A phenylalanine juts from a loop of SoxZ, the thiosulfate oxidation carrier complex protein from Campylobacterota, offering its greasy ring to a 78-residue minibinder. All structures and binding effects described here come from computer prediction, with none measured at the bench.

Target: MARNKITAVKIKIKDGVATAKMAFSHPMMTYNQAKAKTGNADDANFITHITGKVGEETVLDISTSQFFSKNPIFKFQFKCDSFKVGRKLTGRELDNGVKRKETEYGDSLKIIAMDRKGETYEKEVELTAKKR

Starting binder: DFLDLDAPLNVIEVDVNGRIIRLEFQVQGGNTIDVEKVSVREEGDRVIITIIARNRDGDVMIIRLYFDKEDFEALAAQ

Here is the predicted structure of the unmutated complex.
Amino acid sequence: MARNKITAVKIKIKDGVATAKMAFSHPMMTYNQAKAKTGNADDANFITHITGKVGEETVLDISTSQFFSKNPIFKFQFKCDSFKVGRKLTGRELDNGVKRKETEYGDSLKIIAMDRKGETYEKEVELTAKKR
Amino acid sequence: DFLDLDAPLNVIEVDVNGRIIRLEFQVQGGNTIDVEKVSVREEGDRVIITIIARNRDGDVMIIRLYFDKEDFEALAAQ
């Protein structure tokens, strides 16, 4: 069973700006590395495309070759004033089993990635911020 | 500003009409990132920032960030 190589997508929101952090567990093997390791440069594999979407709206689009390191982290910002931001439960509320009201849930950021071998991965995170 | 990492990341900062766009990511070891081009395109109610980054090996990353026009104008000048 293929493992999802997007290991985490995390978000922090401050003053209408969302900072998204994504982490991958992917070898990011370059052509040179593949040739050295296996004798065949065509064994190279790395993330070539990353798309970030909130609902139908694209916030990020990356096209790349062998640029990322092994198991990379990527962080970027986008404005989220036009998206619904949910309320993040406090640690005390979580401990007490508090459930959010329907109106307290936010939109989600979906990260979709594809590697050179055509494998795709996706992971979602809800847009949340602490109440002031 | 949102910097909470212990490990070093490569940082791209670009100034677009007084608005700082910041990206952080990890690249193949020893590589230097050169921002070759930054362009701004308005499409309807969207602003698209395109950043072309190149390393010293000649590899390219094209990054597009999409903003609602009002959201982009609301970014604080740095």
């Amino acid at each position: 069973m293929a493992r999802n190589k997007i290991t985490a997508v995390k978000i922090k929101i401050k003053d209408g700006v969302a900072t998204a952090k994504m982490a991958f567990s992917h070898p990011m093997m370059t052509y040179n590395q593949a040739k050295a390791k296996t004798g065949n440069a065509d064994d190279a594999n790395f993330i070539t495309h990353i798309t970030g979407k909130v609902g139908e709206e694209t916030v990020l689009d990356i096209s790349t070759s062998q640029f990322f390191s092994k198991n990379p982290i990527f962080k970027f910002q986008f404005k989220c004033d036009s998206f619904k931001v949910g309320r993040k439960l406090t640690g005390r509320e979580l401990d007490n089993g508090v459930k959010r009201k329907e109106t307290e849930y936010g939109d989600s950021l979906k990260i979709i990635a594809m590697d050179r071998k055509g494998e795709t991965y996706e992971k979602e995170v809800e847009l949340t911020a602490k109440k002031r | 500003d949102f910097l909470d990492l212990d490990a070093p990341l490569n940082v791209i900062e670009v100034d677009v009409n007084g608005r700082i766009i910041r990206l952080e990511f990890q690249v193949q070891g020893g590589n230097t990132i050169d921002v070759e081009k930054v362009s701004v395109r308005e499409e309807g109610d969207r602003v698209i920032i395109t950043i072309i980054a190149r390393n010293r090996d000649g590899d390219v990353m094209i990054i597009r960030l999409y903003f609602d026009k009002e959201d982009f104008e609301a970014l604080a000048a740095q």

That ring is target Phe67. On either side of its loop runs a target strand, one pairing with the binder's second strand and the other with its fifth. Every replacement below is made in the binder. Each variant is built on the reference, the best design so far, and is discarded unless it improves on it.

## Variant 1

Can you say whether L3F/L5N/Q26N raises binding?

Prediction: It does, and this variant becomes the reference. Binder Leu3 had no steady partner, whereas Phe3 settles against target Ala8, Lys10, Lys21, Met22, Ala23 and Ile73. Binder Asn5 adds hydrogen bonds to the backbone of target Lys70 and Asn71, while binder Asn26 preserves the backbone pairing with target Ser69 and Ile73. A broad ring and a small amide plausibly anchor the binder's N-terminal loop, though no single replacement can claim the gain.

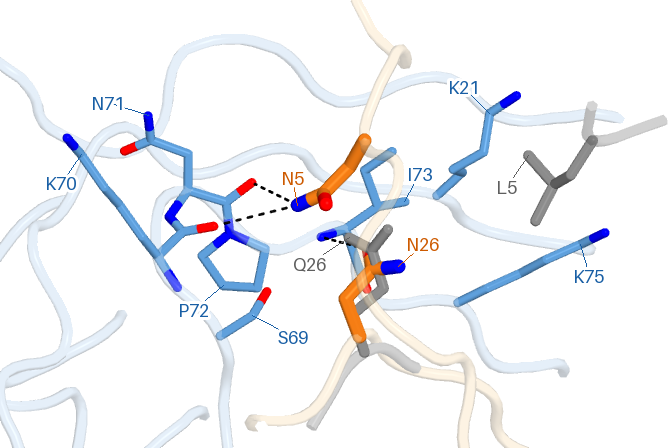
Q26N and L5N near target Lys70, Asn71 and Ile73, with old side chains gray, new ones orange and target residues blue. These views use one predicted model apiece and draw its polar contacts as dashes; a bond that most other predictions lack is treated as absent in the text.

## Variant 2

May I ask whether F2P/N55R/D59N loosens the binder's hold?

Prediction: Yes, the hold is reduced. Binder positions 55 and 59 still lean on target Phe67, and binder Pro2 meets target Ala8. However, Asn59 lacks the aspartate's hydrogen bond to target Gln66, and binder Asn5 loses both bonds to the target backbone, which may outweigh the gains.

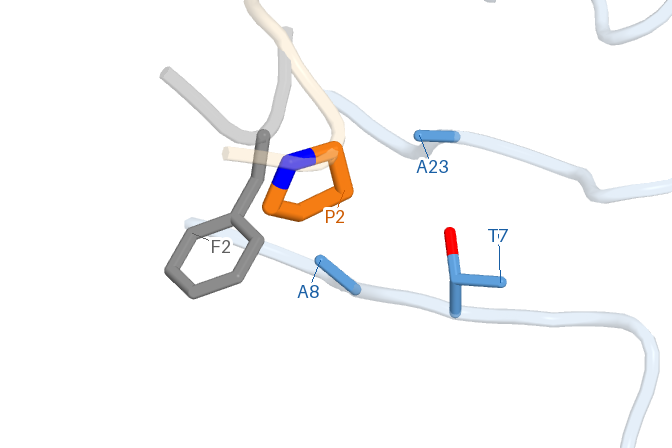
F2P beside target Thr7, Ala8 and Ala23.

## Variant 3

Does R19I/E24D hurt binding?

Prediction: Yes, it does. In the binder's second strand, Ile19 removes a positive charge near target Lys79, and Asp24 stays paired with target Lys75. Both look harmless locally, but binder Phe3 slides from target Ala8, Met22 and Ala23 toward Lys12 and Thr19, a possible source of the loss.

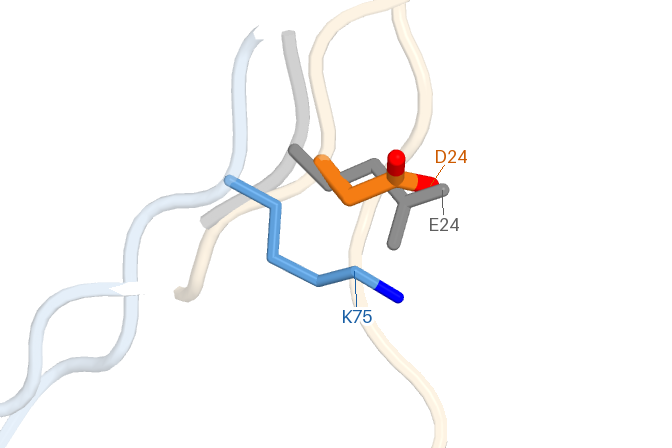
E24D beside target Lys75.

## Variant 4

Can you say whether F3Y/N26I/D71Y strengthens binding?

Prediction: It doesn't; it lowers it sharply, and the binder finds no reliable placement. The replacements add a hydroxyl to the well-seated ring at binder position 3, branch the strand residue beside target Pro72, and put a ring near target Lys79. Without a trustworthy structure, the cause stays open.

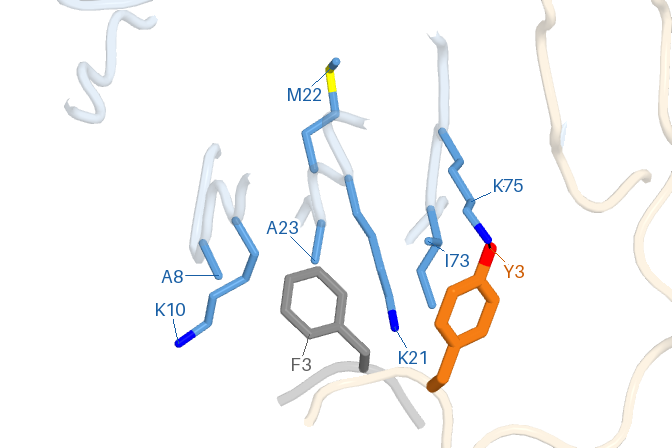
F3Y by target Ala8, Lys21, Ala23 and Ile73.

## Variant 5

Would F3N/N5R/E24K reduce the binder's grip?

Prediction: Yes, greatly. Binder Asn3 trades the ring's broad packing for a hydrogen bond to target Lys75, and binder Arg5 merely grazes target Ile73. Binder Lys24 keeps its backbone pairing but sets a positive charge beside target Lys75. Lost anchoring and repulsion probably add up.

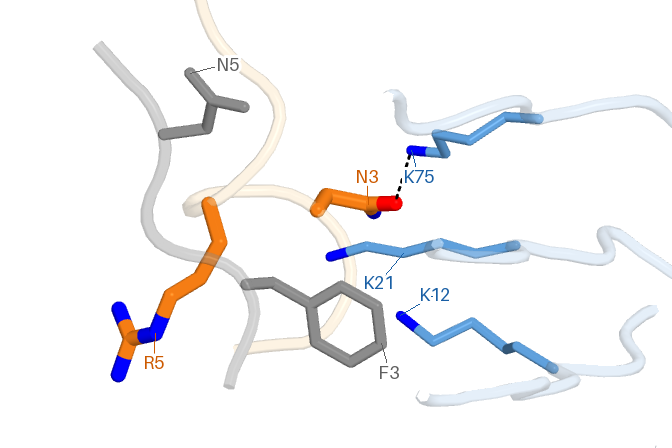
F3N and N5R near target Lys12, Lys21 and Lys75, with the old binder laid onto the new pose.

## Variant 6

Does A7G/Y66W harm binding?

Prediction: Yes, badly. In the binder's fifth strand, Tyr66 paired with target Val59; Trp66 pairs with target Asp61 instead, and the binder shifts. The larger ring may favor a different strand alignment, although binder Gly7, which gives up a faint touch on target Ser69, could also loosen the N-terminal loop.

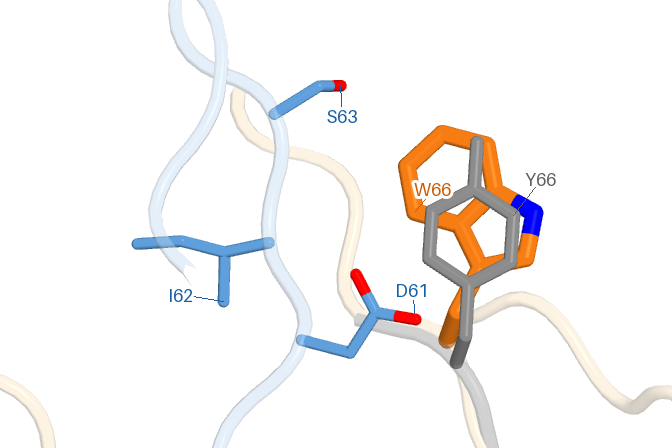
Y66W by target Asp61, Ile62 and Ser63, with the old binder laid onto the new pose.

## Variant 7

Can you say whether F25Y/D59M improves binding?

Prediction: It doesn't; binding falls steeply, and no dependable complex emerges. Binder Phe25 lay against target Phe68 and Phe74, an oily setting where a hydroxyl may be unwelcome. Methionine at binder position 59 also cannot reproduce the aspartate's bond to target Gln66.

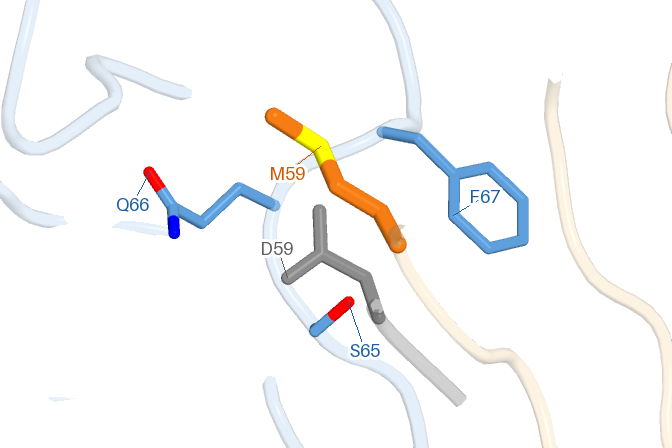
D59M by target Ser65, Gln66 and Phe67.

## Variant 8

May I ask whether E24D/L65H weakens the hold?

Prediction: Yes, considerably. Binder Asp24 gains a salt bridge to target Lys75, but the more polar His65 abandons the leucine's packing on target Leu60. Binder Phe3 also leaves its seat, as in the earlier E24D variant. The salt bridge apparently cannot offset these losses.

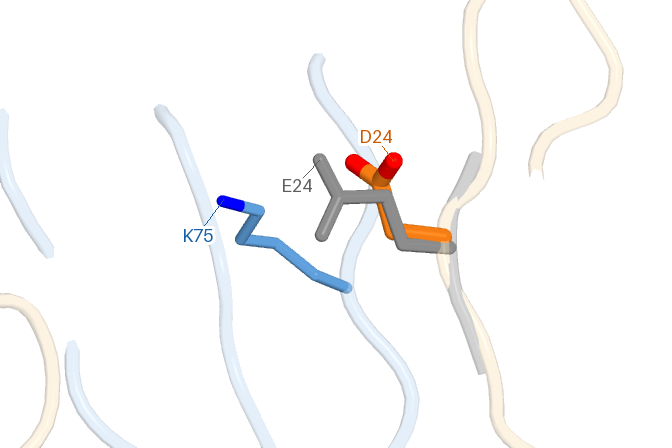
E24D next to target Lys75.

## Variant 9

Does D59L/Y66S hurt binding?

Prediction: Yes, severely, leaving the binder's position uncertain. Binder Leu59 has no polar group for target Gln66, and binder Ser66 lacks the ring that covered target Thr58 and Val59. Weakening both ends of the fifth strand's contact is a plausible explanation.

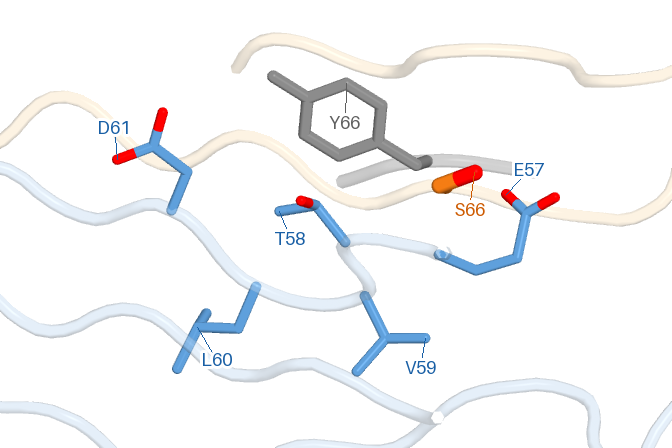
Y66S by target Thr58, Val59 and Leu60.

## Variant 10

Can you say whether F3N/N31Y/V60Y raises binding?

Prediction: It doesn't; it lowers it. Binder Tyr60 gains packing and backbone bonds at target Thr64 and Ser65, while binder Tyr31 finds no lasting partner. Meanwhile, binder Asn3 only brushes target Lys21, and binder Asn5 lets go. The detached loop seems to cost more than the fifth strand gains.

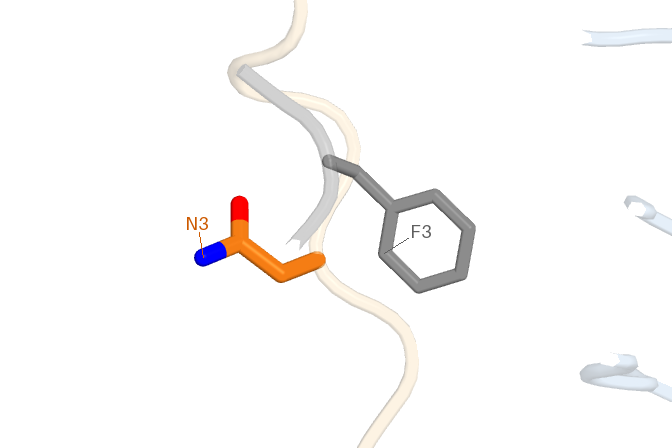
F3N, with the old binder laid onto the new pose and no target residue near enough to draw.

## Variant 11

Would Q28R/D59R/Y66S loosen the binder's hold?

Prediction: Yes, drastically, and no credible arrangement appears. Binder Gln28 hydrogen-bonded to target Gln33 and the backbone of Met28 and Phe68, a network that a longer, charged arginine may fit poorly. The binder also reverses its charge beside target Gln66 and loses its ring over target Val59, so blame cannot be assigned.

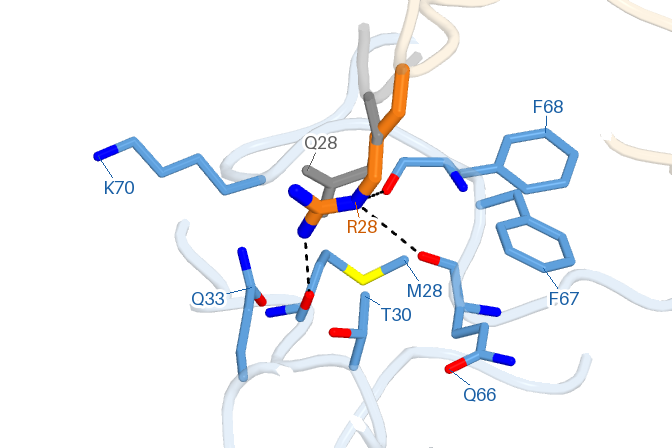
Q28R by target Met28, Thr30, Gln33 and Phe68.

## Variant 12

Does N5D/R46F impair binding?

Prediction: Yes, it does. Unlike asparagine, binder Asp5 cannot donate side-chain hydrogen bonds, and the links to target Lys70 and Asn71 vanish. In the binder's fourth strand, Phe46 forfeits the arginine's salt bridge to target Glu57 and bond to Thr58. The binder shifts, perhaps for want of these polar tethers.

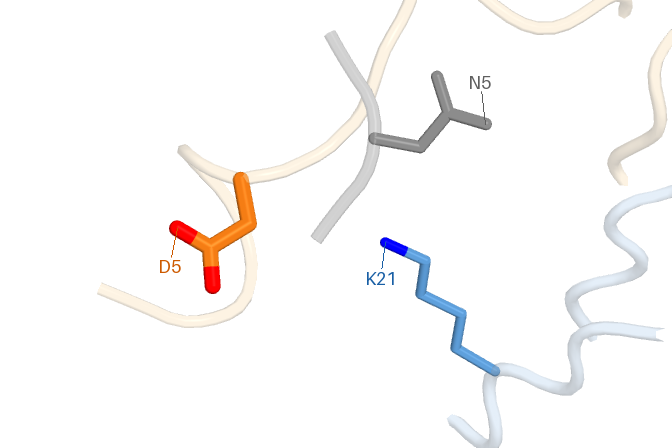
N5D near target Lys21, with the old binder laid onto the new pose.

## Variant 13

Can you say whether A7S/N26F/D71Y increases binding?

Prediction: It doesn't; binding drops heavily. Binder Phe26 keeps a backbone bond to target Ser69 but loses Pro72 and Ile73, suggesting that a ring fits this turn poorly. Binder Ser7 makes no steady contact, binder Tyr71 leaves target Lys79, and the whole binder moves.

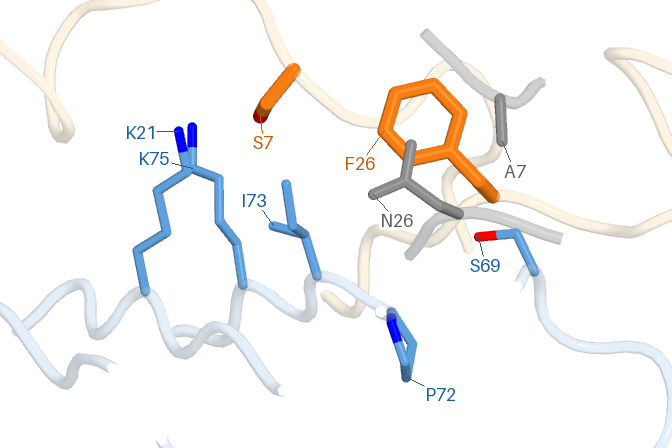
N26F and A7S near target Ser69, Pro72 and Ile73.

## Variant 14

May I ask whether N26Q/V27T/Y66F reduces the hold?

Prediction: Yes, by a wide margin. Binder Gln26 retains its hydrogen bonds, binder Thr27 meets target Phe67, and binder Phe66 extends its packing to target Leu60 and Asp61. Bonds from binder Asn5 to target Lys70 and binder Gln28 to target Gln33 disappear, but the contacts hardly explain so large a drop.

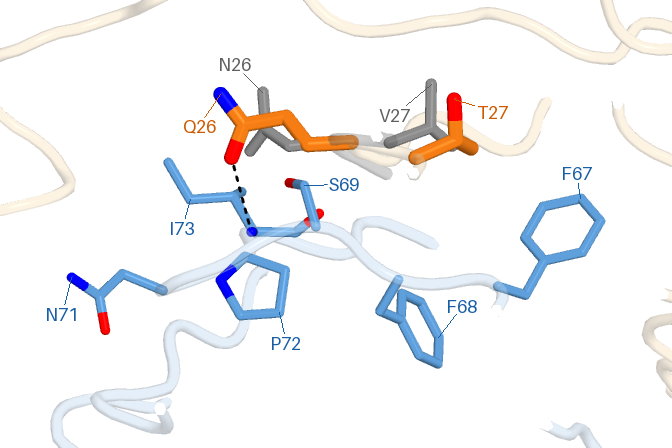
N26Q and V27T by target Phe67, Ser69, Pro72 and Ile73.

## Variant 15

Does R22Y/N26Q/D71E hurt binding?

Prediction: Yes, greatly. Binder position 22 remains marginal, and binder Glu71 loses packing on target Lys79 while staying near the like-charged Asp81. With Gln26, the binder again loses its packing on target Pro72 and the bond from its Asn5 to target Lys70. That repetition hints that the shorter asparagine suits this turn better.

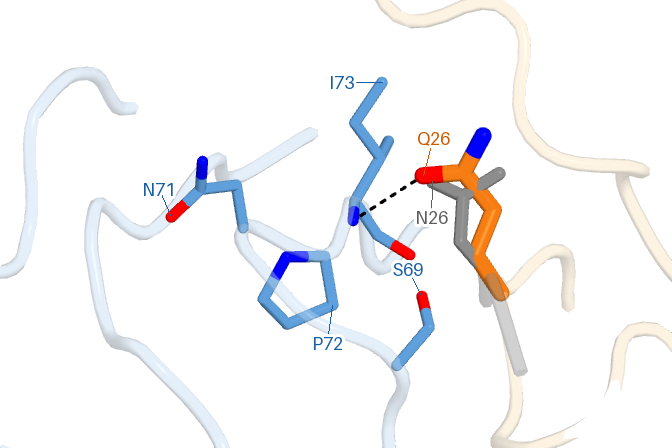
N26Q by target Ser69, Asn71, Pro72 and Ile73.

## Variant 16

Can you say whether Q28L/R46M/R64Q raises binding?

Prediction: It doesn't; it lowers it substantially. Binder Leu28 rests on target Phe67 but cannot make glutamine's side-chain hydrogen bonds, and binder Met46 loses the salt bridge to target Glu57. Binder Gln64 pairs with target Ser63 instead of Asp61, suggesting that the strand slips once these polar links are gone.

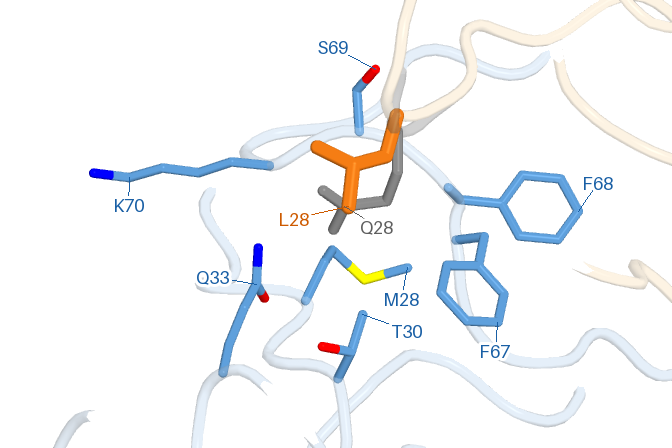
Q28L by target Met28, Gln33, Phe67 and Phe68.

## Variant 17

Would F3V/I33Y/I62L weaken the binder's grip?

Prediction: Yes, markedly. Binder Val3 only grazes target Lys21, apparently too small to cover the ring's patch. In the binder's third strand, Tyr33 loses close packing on target Phe67 despite its size, and binder Leu62 drops the backbone bond to target Ser63.

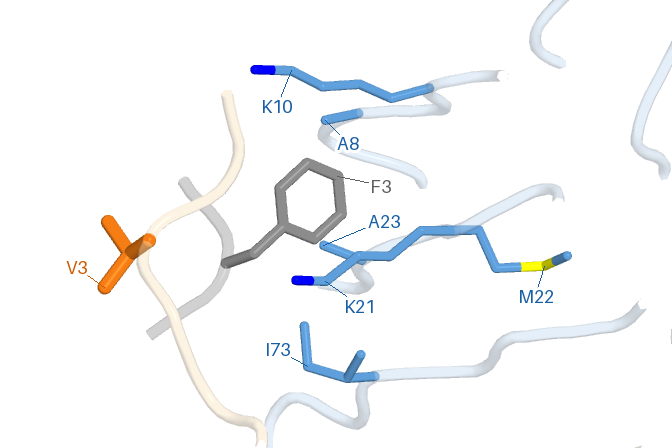
F3V by target Ala8, Lys21, Ala23 and Ile73.

## Variant 18

Does N26H/I33F/D59E harm binding?

Prediction: Yes, severely. Binder Phe33 and Glu59 still touch target Phe67, but Glu59 misses the bond to target Gln66. Binder His26, like the phenylalanine tried there, loses target Pro72 and Ile73 as the binder shifts, again suggesting that rings suit this position poorly.

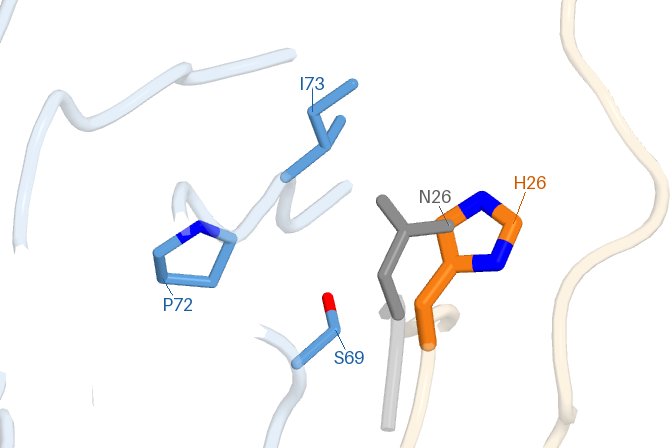
N26H by target Ser69, Pro72 and Ile73.

## Variant 19

Can you say whether I33V/I63A raises binding?

Prediction: It does, and this variant becomes the reference. Binder Val33 still packs on target Phe67, while binder Ala63 eases off target Ile62. Farther away, binder Asp1 gains a salt bridge to target Lys123, and binder Phe2 pairs with the backbone of target Thr7, although binder Gln28 loses its bond to target Gln33. Smaller side chains may let the binder settle more comfortably, but their separate effects are unknown.

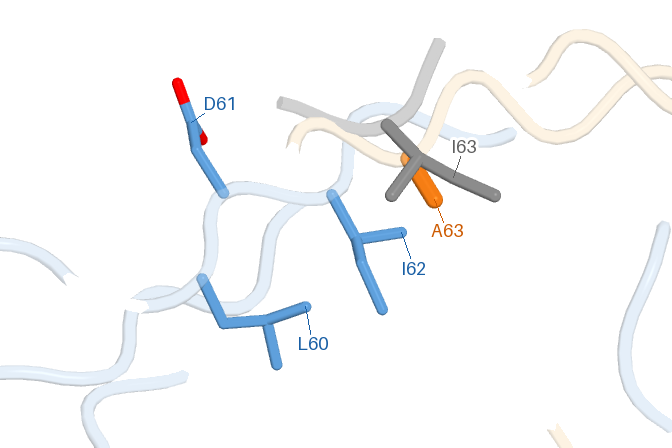
I63A by target Leu60, Asp61 and Ile62.

## What SoxZ asks of a binder

Variant 19 is the best design overall, carrying L3F/L5N/Q26N/I33V/I63A. Its modelled interface is confident, and its predicted binding is far better than the starting binder's.

Final binder: DFFDNDAPLNVIEVDVNGRIIRLEFNVQGGNTVDVEKVSVREEGDRVIITIIARNRDGDVMIARLYFDKEDFEALAAQ

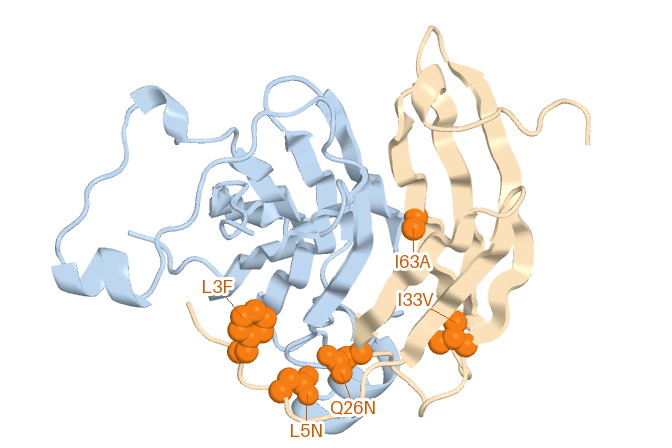
The final complex, with the target pale blue, the binder pale orange and side chains that differ from the start as orange spheres.

The predictions favor two paired strands flanking a hydrophobic cradle. Binder residues 24 and 26 pair with target Lys75, Ile73 and Ser69, while binder residues 60, 62, 64 and 66 pair with target Ser65, Ser63, Asp61 and Val59. Binder Phe25, Val27, Val33 and Met61 surround target Phe67. Compact side chains suit binder positions 33 and 63, and binder Leu65 and Tyr66 cover target Leu60 and Val59.

At the edges, the predictions favor phenylalanine at binder position 3, seated on target Ala8, Met22 and Ala23, and asparagine at positions 5 and 26 to bond with the target backbone. Binder Gln28 also bonds to that backbone, binder Arg46 complements target Glu57, and binder Asp59 reaches target Gln66.

They disfavor dislodging the binder's Phe3, placing rings at its positions 26 or 33, setting a positive charge beside target Lys75, and trading polar links for hydrophobic bulk. Since every variant combines replacements, these preferences remain inferences about individual positions.